# Side-chain substitutions in a nanobody designed against an HNH domain-containing protein

The target is an HNH domain-containing protein, possibly represented here by a single domain.

Target sequence: MTDKELDHYNKQQYKKMLAKIKEDSGCVDCGISNHIILDFDHIRDKKYNVSRMIHDGFSWKAIKKEIEKCEVVCANCHRIRTHNRLAG

The site combines helical residues (including Ile21, Asp24, Ser25, Trp60, Lys64, Ile67 and Glu68), strand residues (Phe40 and Cys70 to Val72) and loop residues (including Gly26 to Val28, Gly31 and Ser33). The binder is a 126-residue nanobody, numbered sequentially rather than by an antibody scheme.

Starting design: QVQLQESGGGLVQAGGSLRLSCAASGGSSRNAYMAWFRQAPGKAREFAAGIYIRTGTTDYEDSVKGRFTISRDNAKNTMYLQMNSLKPEDTAVYYCAAIRFIFDDNLSDEDAYDYWGKGTQVTVSS

Backbone model:
């Protein structure tokens, strides 16, 4: 397996792992568990966009640390949270 | 900074029952998995039962299967352990533990858990 093939394989495994983490949590506001519509919403100290970290070649250790600053929310609840933050 | 508070421990005769509660507070997020560990005198702390918070799927150590039932009430952020047919060997300090996100963890390994309660004593007399 070439270095490029190994990198691609690892990125695919990380995407599957993120999907499962999202499904295990579900949306903390409404409970929807379909990972396709679930986001990681930062509740503190955003350093990176979690969805881009895999593409940008971050280690799994770094991705886990960033996830720990988040809650899982669906797109609708995320938009509501964003609105409420601007109002408050 | 999730805080976990156990209650319901005490002294009970063999064959009796106890119900433990673990209330989670202080965090804005739901835990993915919660568990009860127990530590008998002179022994290592060991997994007893665990539950996936979203689905309610449960795991049990063999020695408690059929006697202990773990459950949760998501509206109250509370996990319960119903302990029936108690034996003297169930005597231990029972700890509530929680994980916010399940990465690649061995859920029976205490090192996987982010948050711990102070513990509640269960004593089963003969």

The binder initially engages through its three complementarity-determining loops, using Ser28, Ser29 and Arg30 in CDR1, Arg54 in CDR2, and Arg100, Phe101 and Phe103 in CDR3. Each round alters the baseline, the best design up to that point, and substituted residues always belong to the binder. All structures are computed, and every effect on binding is a prediction drawn from them, not a measurement.

## Round 1: threonine in place of Ala32

Ala32, in CDR1, has no steady contact with the target. With threonine in its place, predicted affinity increases. Thr32 packs against target Asp24, suggesting that the larger, branched side chain bridges a gap that alanine leaves open. The substitution is carried forward.

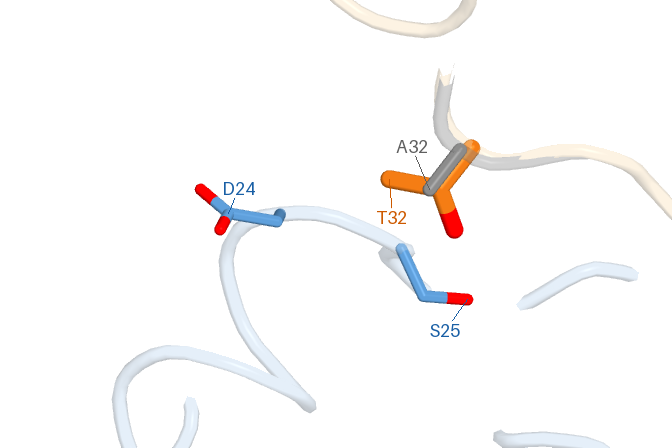
Threonine in place of Ala32 near target Asp24 and Ser25, with the old side chain gray, the new one orange and target residues blue. Each close-up shows one of several predicted models, with close polar atoms joined by dashes; the description keeps to bonds found in a majority of the models.

## Round 2: aspartate in place of Phe103

Phe103, in CDR3, lies against target Ile21, Lys64, Ile67 and Glu68. With aspartate installed, the design is predicted to be a far inferior binder. No reliable bound arrangement emerges. A short, charged side chain probably cannot replace a ring that covers isoleucines and the hydrocarbon stems of charged residues. Phe103 stays.

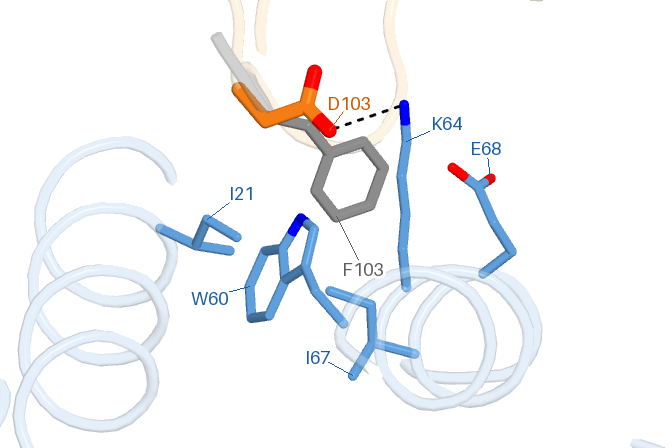
Aspartate in place of Phe103, with target Ile21, Trp60, Lys64, Ile67 and Glu68.

## Round 3: asparagine in place of Arg54

Arg54, in CDR2, hydrogen-bonds to the backbone of target Glu23 and to Ser33, against which it also packs. When asparagine is introduced, the modeled complex is tighter. Asn54 rests on target Ser25 and Gly31 and hydrogen-bonds to the Gly31 backbone. Elsewhere, binder Arg30 gains a hydrogen bond to the target Ser25 backbone, and binder Ser29 packs against target Glu71. The compact amide may let both binder loops settle more closely. Asn54 joins the baseline.

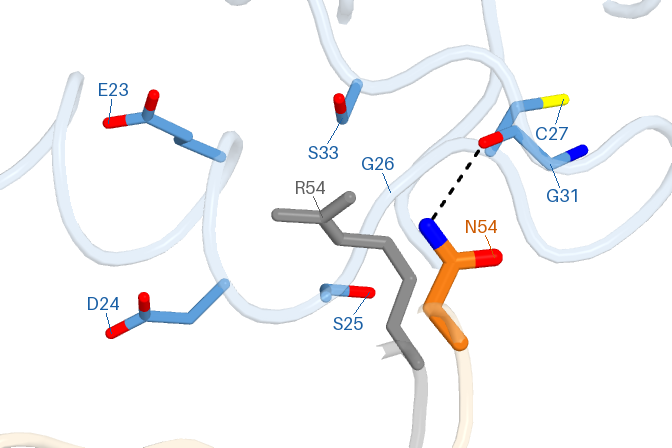
Asparagine in place of Arg54, with target Glu23 to Cys27, Gly31 and Ser33.

## Round 4: Ser29 to asparagine, Arg30 to threonine, Thr32 to lysine, Phe103 to glutamine

Ser29 touches target Glu71, Arg30 engages Ser25 and Val28, Thr32 meets Asp24, and Phe103 covers the patch around Ile21 and Ile67. The form with all four substitutions is predicted to grip the target far less tightly. Its placement is uncertain, and with CDR1 and CDR3 disturbed together, no single cause can be assigned. The baseline stands.

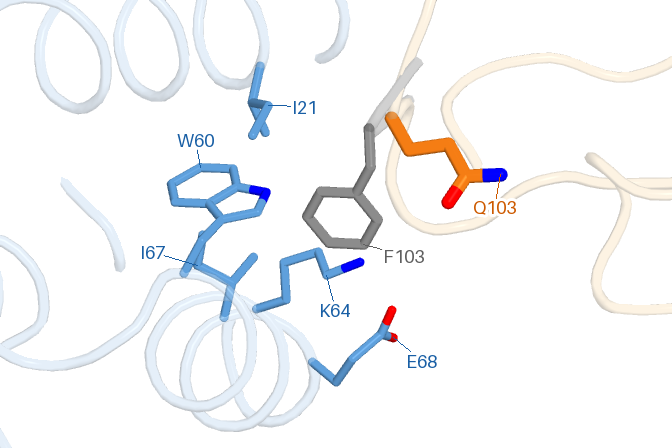
Glutamine in place of Phe103, laid onto the earlier design's pose, with target Ile21, Trp60, Lys64, Ile67 and Glu68.

## Round 5: leucine in place of Phe103

The Phe103 ring spans target Ile21, Lys64, Ile67 and Glu68. The leucine variant is expected to bind far less avidly than the baseline. Leu103 reaches only Ile21 and Lys64, while binder Phe101 trades target Glu68 for Val72. Hydrophobicity alone seems insufficient here without the breadth of the ring, and phenylalanine is retained.

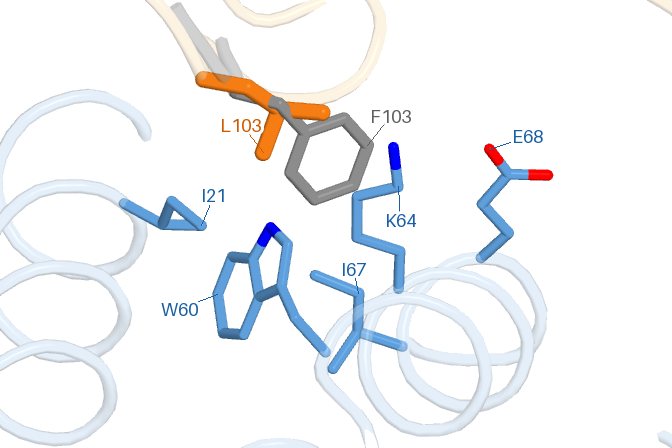
Leucine in place of Phe103, with target Ile21, Trp60, Lys64, Ile67 and Glu68.

## Round 6: Asn31 to proline, Thr57 to serine, Asp105 to proline, Ala112 to asparagine

Asp105, in CDR3, forms a salt bridge with target Lys20. Asn31 (CDR1), Thr57 (CDR2) and Ala112 (CDR3) make no steady contact. Following these substitutions, computed affinity increases. The salt bridge disappears and none of the new residues steadily touches the target, so contacts do not explain the gain. The prolines may stiffen their loops, but no substitution is tested alone. All four are carried forward.

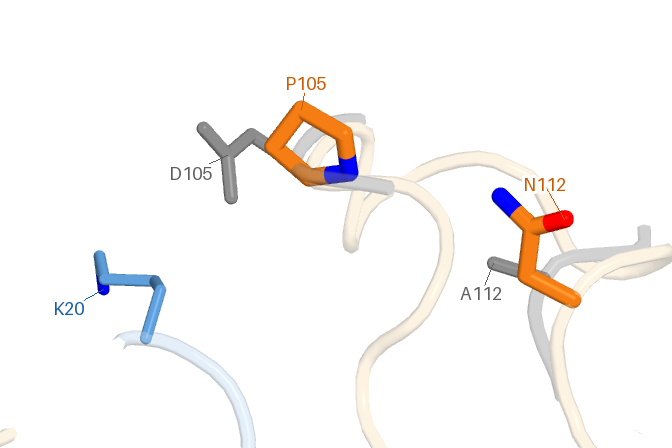
Proline in place of Asp105 and asparagine in place of Ala112, with target Lys20.

## Round 7: leucine in place of Arg30

Arg30 hydrogen-bonds to the backbone of target Ser25 and packs against Val28. With leucine installed, the design is predicted to be a much poorer binder. Leu30 holds no steady contact, plausibly because it lacks both the reach and the hydrogen-bond donors of arginine. Arg30 stays.

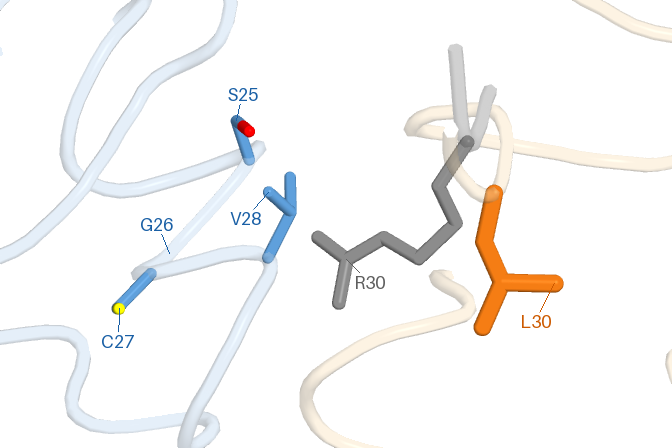
Leucine in place of Arg30, with target Ser25 to Val28.

## Round 8: glycine in place of Arg30

Glycine removes the side chain that engages target Ser25 and Val28. When it is introduced, the modeled complex is weaker. Gly30 also has no steady contact, supporting the view that arginine's interactions matter. The contacts do not reveal why glycine costs less than leucine. The baseline is unchanged.

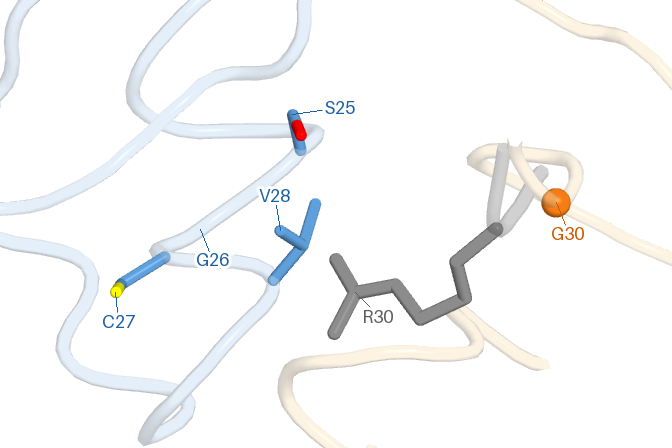
Glycine in place of Arg30, with target Ser25 to Val28.

## Round 9: Arg30 to phenylalanine, Thr32 to leucine, Tyr52 to glycine, Phe101 to tyrosine

Arg30 engages target Ser25 and Val28, Thr32 rests on Asp24 and Ser25, Tyr52 in CDR2 grazes Asp24, and Phe101 lies against Ile21, Ile67 and Glu68. This form is predicted to hold the target far less tightly. Its position on the target is poorly defined. Losing Arg30 may contribute, but all three loops change at once. The set is discarded.

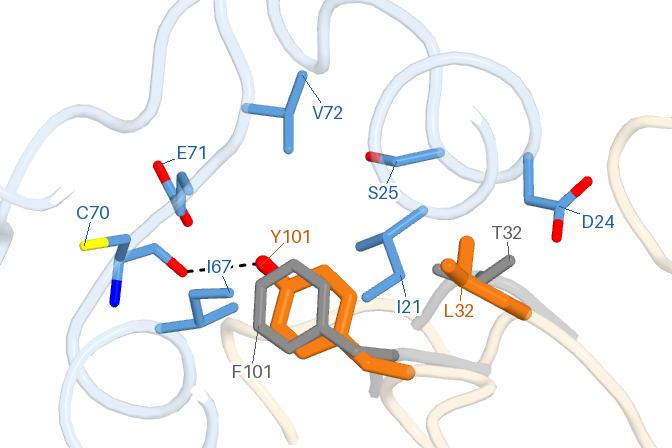
Tyrosine in place of Phe101 and leucine in place of Thr32, with target Ile21, Asp24, Ser25, Ile67 and Cys70 to Val72.

## Round 10: aspartate in place of Phe103

This substitution recurs on the updated baseline, where Phe103 still covers target Ile21, Lys64, Ile67 and Glu68. The variant is expected to bind less avidly. This time Asp103 packs against target Lys64 and forms a salt bridge with it. Binder Arg100 gains a salt bridge with target Glu68, and binder Phe101 reaches target Phe40 and Val72. These additions apparently fail to repay the lost ring packing, and Phe103 remains.

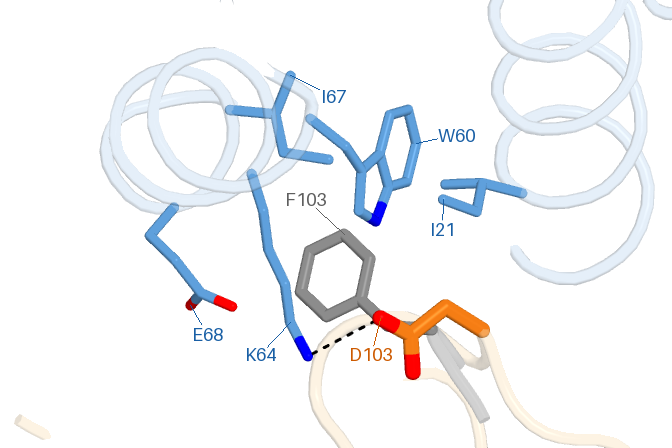
Aspartate in place of Phe103, with target Ile21, Trp60, Lys64, Ile67 and Glu68.

## Round 11: Arg30 to aspartate, Tyr52 to phenylalanine, Asn54 to leucine, Arg100 to lysine

Arg30 contacts target Ser25 and Val28, Tyr52 brushes Asp24, Asn54 meets Ser25 and Gly31, and Arg100 hydrogen-bonds to the backbone of Glu68 and Cys70. After these substitutions, predicted affinity decreases sharply. Lys100 preserves the backbone bonds, but Asp30 and Phe52 make no steady contact. Leu54 packs against target Gly26 and Gly31 without a hydrogen bond. The polar contacts lost at binder positions 30 and 54 are plausible, though unseparated, causes. Nothing is carried forward.

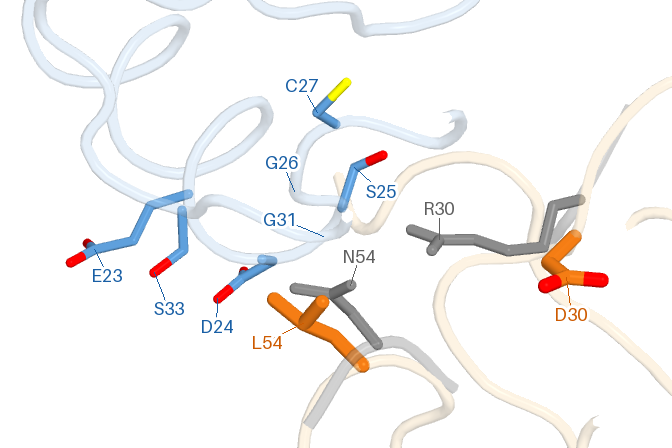
Leucine in place of Asn54 and aspartate in place of Arg30, with target Glu23 to Cys27, Gly31 and Ser33.

## Round 12: Arg30 to proline, Asn54 to tryptophan, Phe101 to tyrosine, Phe103 to tryptophan

Arg30 and Asn54 bond to the target backbone at Ser25 and Gly31, respectively, while both phenylalanines cover Ile21, Ile67 and Glu68. With the four replacements installed, the design is predicted to be a far inferior binder. Trp103 reaches target Trp60, and Tyr101 adds Val72 and a bond to the Cys70 backbone. However, Pro30 only grazes target Glu71, Trp54 packs against Ser25 and Val28 without hydrogen bonding, and binder Thr32 loses target Asp24. Extra aromatic bulk seems not to offset these losses, and the baseline stands.

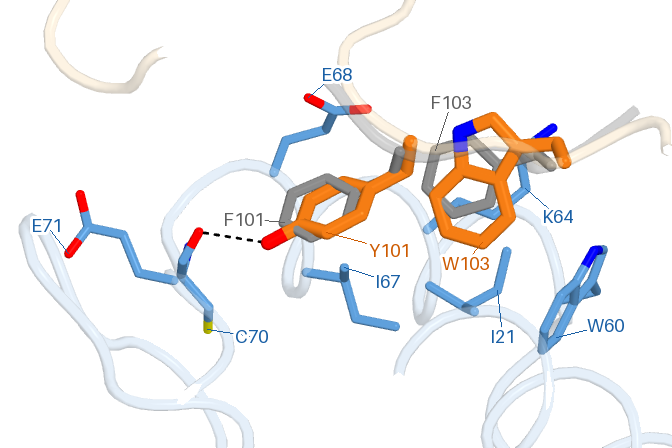
Tyrosine in place of Phe101 and tryptophan in place of Phe103, with target Ile21, Trp60, Lys64, Ile67, Glu68, Cys70 and Glu71.

## Round 13: glutamine in place of Phe103

Glutamine, now tested alone, replaces the ring lying on target Ile21, Lys64, Ile67 and Glu68. When it is introduced, the modeled complex is weaker. Gln103 hydrogen-bonds to target Trp60 and packs against Lys64, and binder Phe101 gains target Phe40. Like aspartate, glutamine finds a polar partner but leaves the isoleucines, which probably accounts for the loss. Why both fare less badly than leucine did on an earlier baseline is unclear. Phe103 stays.

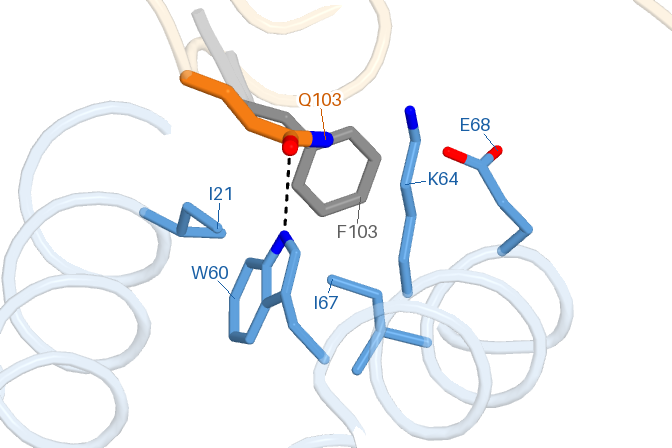
Glutamine in place of Phe103, with target Ile21, Trp60, Lys64, Ile67 and Glu68.

## Round 14: Thr32 to alanine, Asn54 to arginine, Asp104 to serine, Ser108 to alanine

Thr32 rests on target Asp24 and Ser25, and Asn54 on Ser25 and Gly31. Asp104 and Ser108, in CDR3, have no steady contact. This form is predicted to grip the target much less tightly. Ala32 only skims Asp24, Arg54 returns to target Glu23 and Ser33, and Ser104 and Ala108 remain unengaged. Reversing rounds 1 and 3 is the likeliest explanation, although the CDR3 substitutions may contribute. The set is dropped.

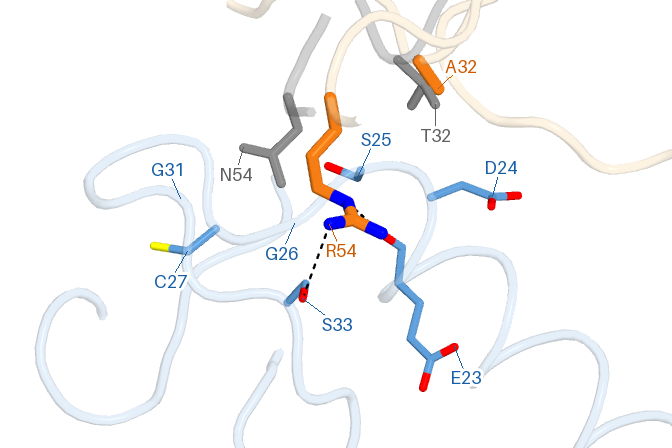
Arginine in place of Asn54 and alanine in place of Thr32, with target Glu23 to Cys27, Gly31 and Ser33.

## Round 15: glycine in place of Ser28

Ser28 hydrogen-bonds to target Glu71 in the starting design but has no steady contact in the baseline. The glycine variant is expected to bind about as well as the baseline. Gly28 is likewise unengaged, suggesting that the hydroxyl is dispensable here. With no gain, Ser28 is kept.

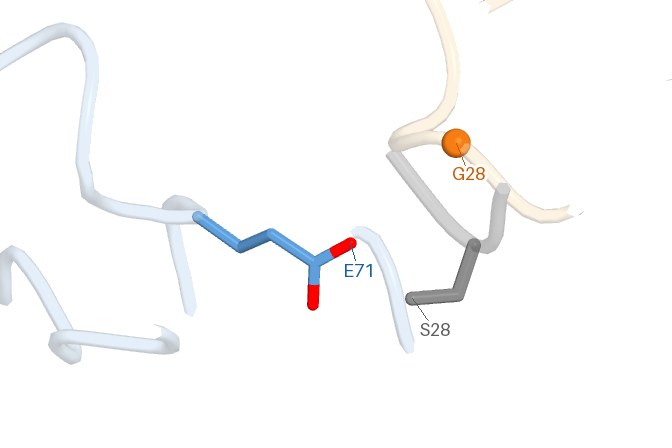
Glycine in place of Ser28, with target Glu71.

## Round 16: Arg30 to lysine, Thr32 to alanine, Asn54 to arginine, Phe101 to tyrosine

Arg30, Thr32 and Asn54 surround target Ser25, while Phe101 lies against Ile21, Ile67 and Glu68. Following these substitutions, computed affinity falls steeply. Lys30 makes no steady contact despite its positive charge, Ala32 scarcely meets target Asp24, and Arg54 shifts to Glu23 and Ser33. Tyr101 trades target Glu68 for Val72 and a bond to the Cys70 backbone. Binder Ile102 also loses target Asp24, while binder Ser28 regains Glu71. The loss is probably shared among several substitutions, and none is adopted.

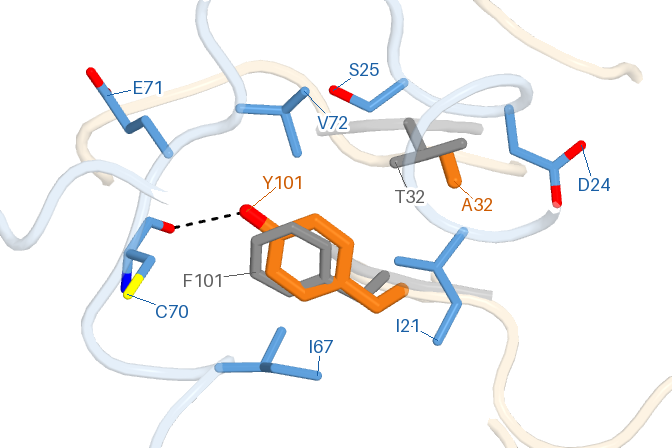
Tyrosine in place of Phe101 and alanine in place of Thr32, with target Ile21, Asp24, Ser25, Ile67 and Cys70 to Val72.

## Round 17: proline in place of Ser108

Ser108 lies in CDR3 without steady target contact. With proline installed, the design is predicted to be an equivalent binder. Pro108 is also unengaged, and any stiffening of the loop brings no evident benefit. Ser108 remains.

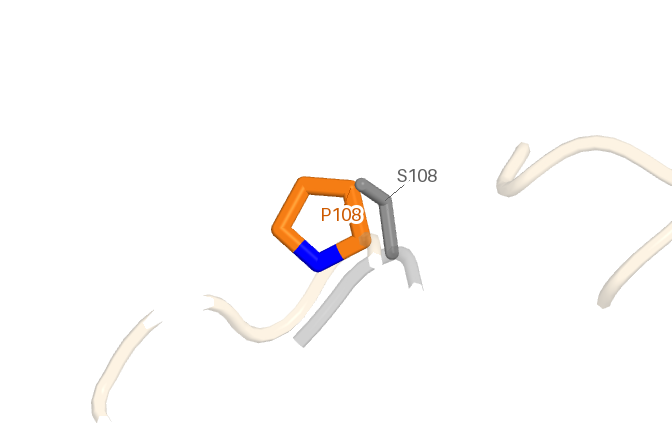
Proline in place of Ser108, with no target residue close enough to be drawn.

## Round 18: tyrosine in place of Phe101

Phe101 packs against target Ile21, Ile67 and Glu68. When tyrosine alone is introduced, the modeled complex is weaker. Tyr101 keeps both isoleucines, adds target Val72 and hydrogen-bonds to the Cys70 backbone, but it and binder Phe103 both lose Glu68. Accommodating the hydroxyl may shift the paired rings at a cost greater than the new bond repays. Phe101 stays.

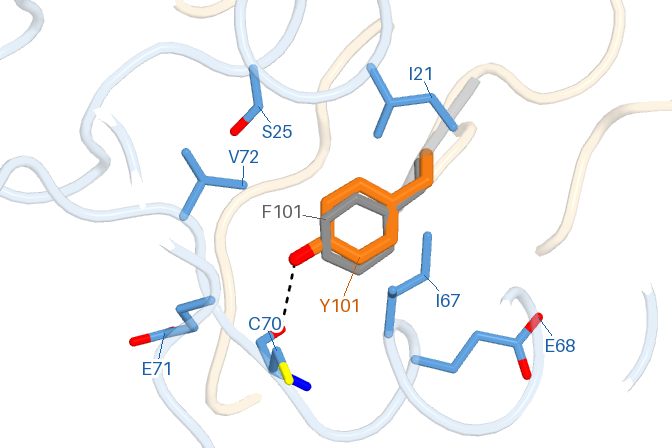
Tyrosine in place of Phe101, with target Ile21, Ser25, Ile67, Glu68 and Cys70 to Val72.

## The resulting design

The best design is the baseline established in round 6, which differs from the start by Pro31, Thr32, Asn54, Ser57, Pro105 and Asn112. Its interface is modeled with confidence, and it is predicted to bind far better than the starting design.

Final design: QVQLQESGGGLVQAGGSLRLSCAASGGSSRPTYMAWFRQAPGKAREFAAGIYINTGSTDYEDSVKGRFTISRDNAKNTMYLQMNSLKPEDTAVYYCAAIRFIFDPNLSDEDNYDYWGKGTQVTVSS

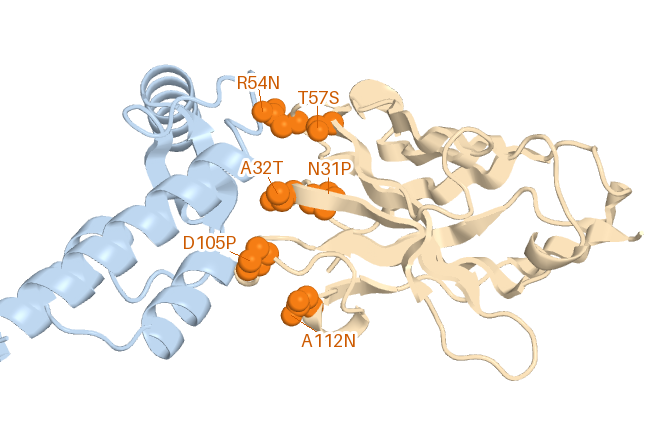
The final complex, with the target pale blue, the binder pale orange and side chains that differ from the start as orange spheres.

## What the target asks of a binder

The predictions favor phenylalanine at binder positions 101 and 103, covering target Ile21, Ile67 and Glu68, with Phe103 also meeting Lys64. Alongside them, binder Ile102 packs against target Asp24, and binder Arg100 bonds to the target backbone at Glu68 and Cys70. Lysine preserves those bonds but is never tested alone.

Around target Ser25, the models favor polar side chains of suitable length. Arginine at binder position 30 reaches the Ser25 backbone and Val28, threonine at 32 fits against Asp24 and Ser25, and asparagine at 54 bonds to the Gly31 backbone. The group of Pro31, Ser57, Pro105 and Asn112 is favored only as a set, while binder positions 28 and 108 tolerate glycine and proline, respectively.

The predictions argue against replacing Arg30, putting a smaller or polar residue at binder position 103, or adding a hydroxyl to Phe101. On the isoleucine patch, a new hydrogen bond or salt bridge does not appear to compensate for disturbed ring packing.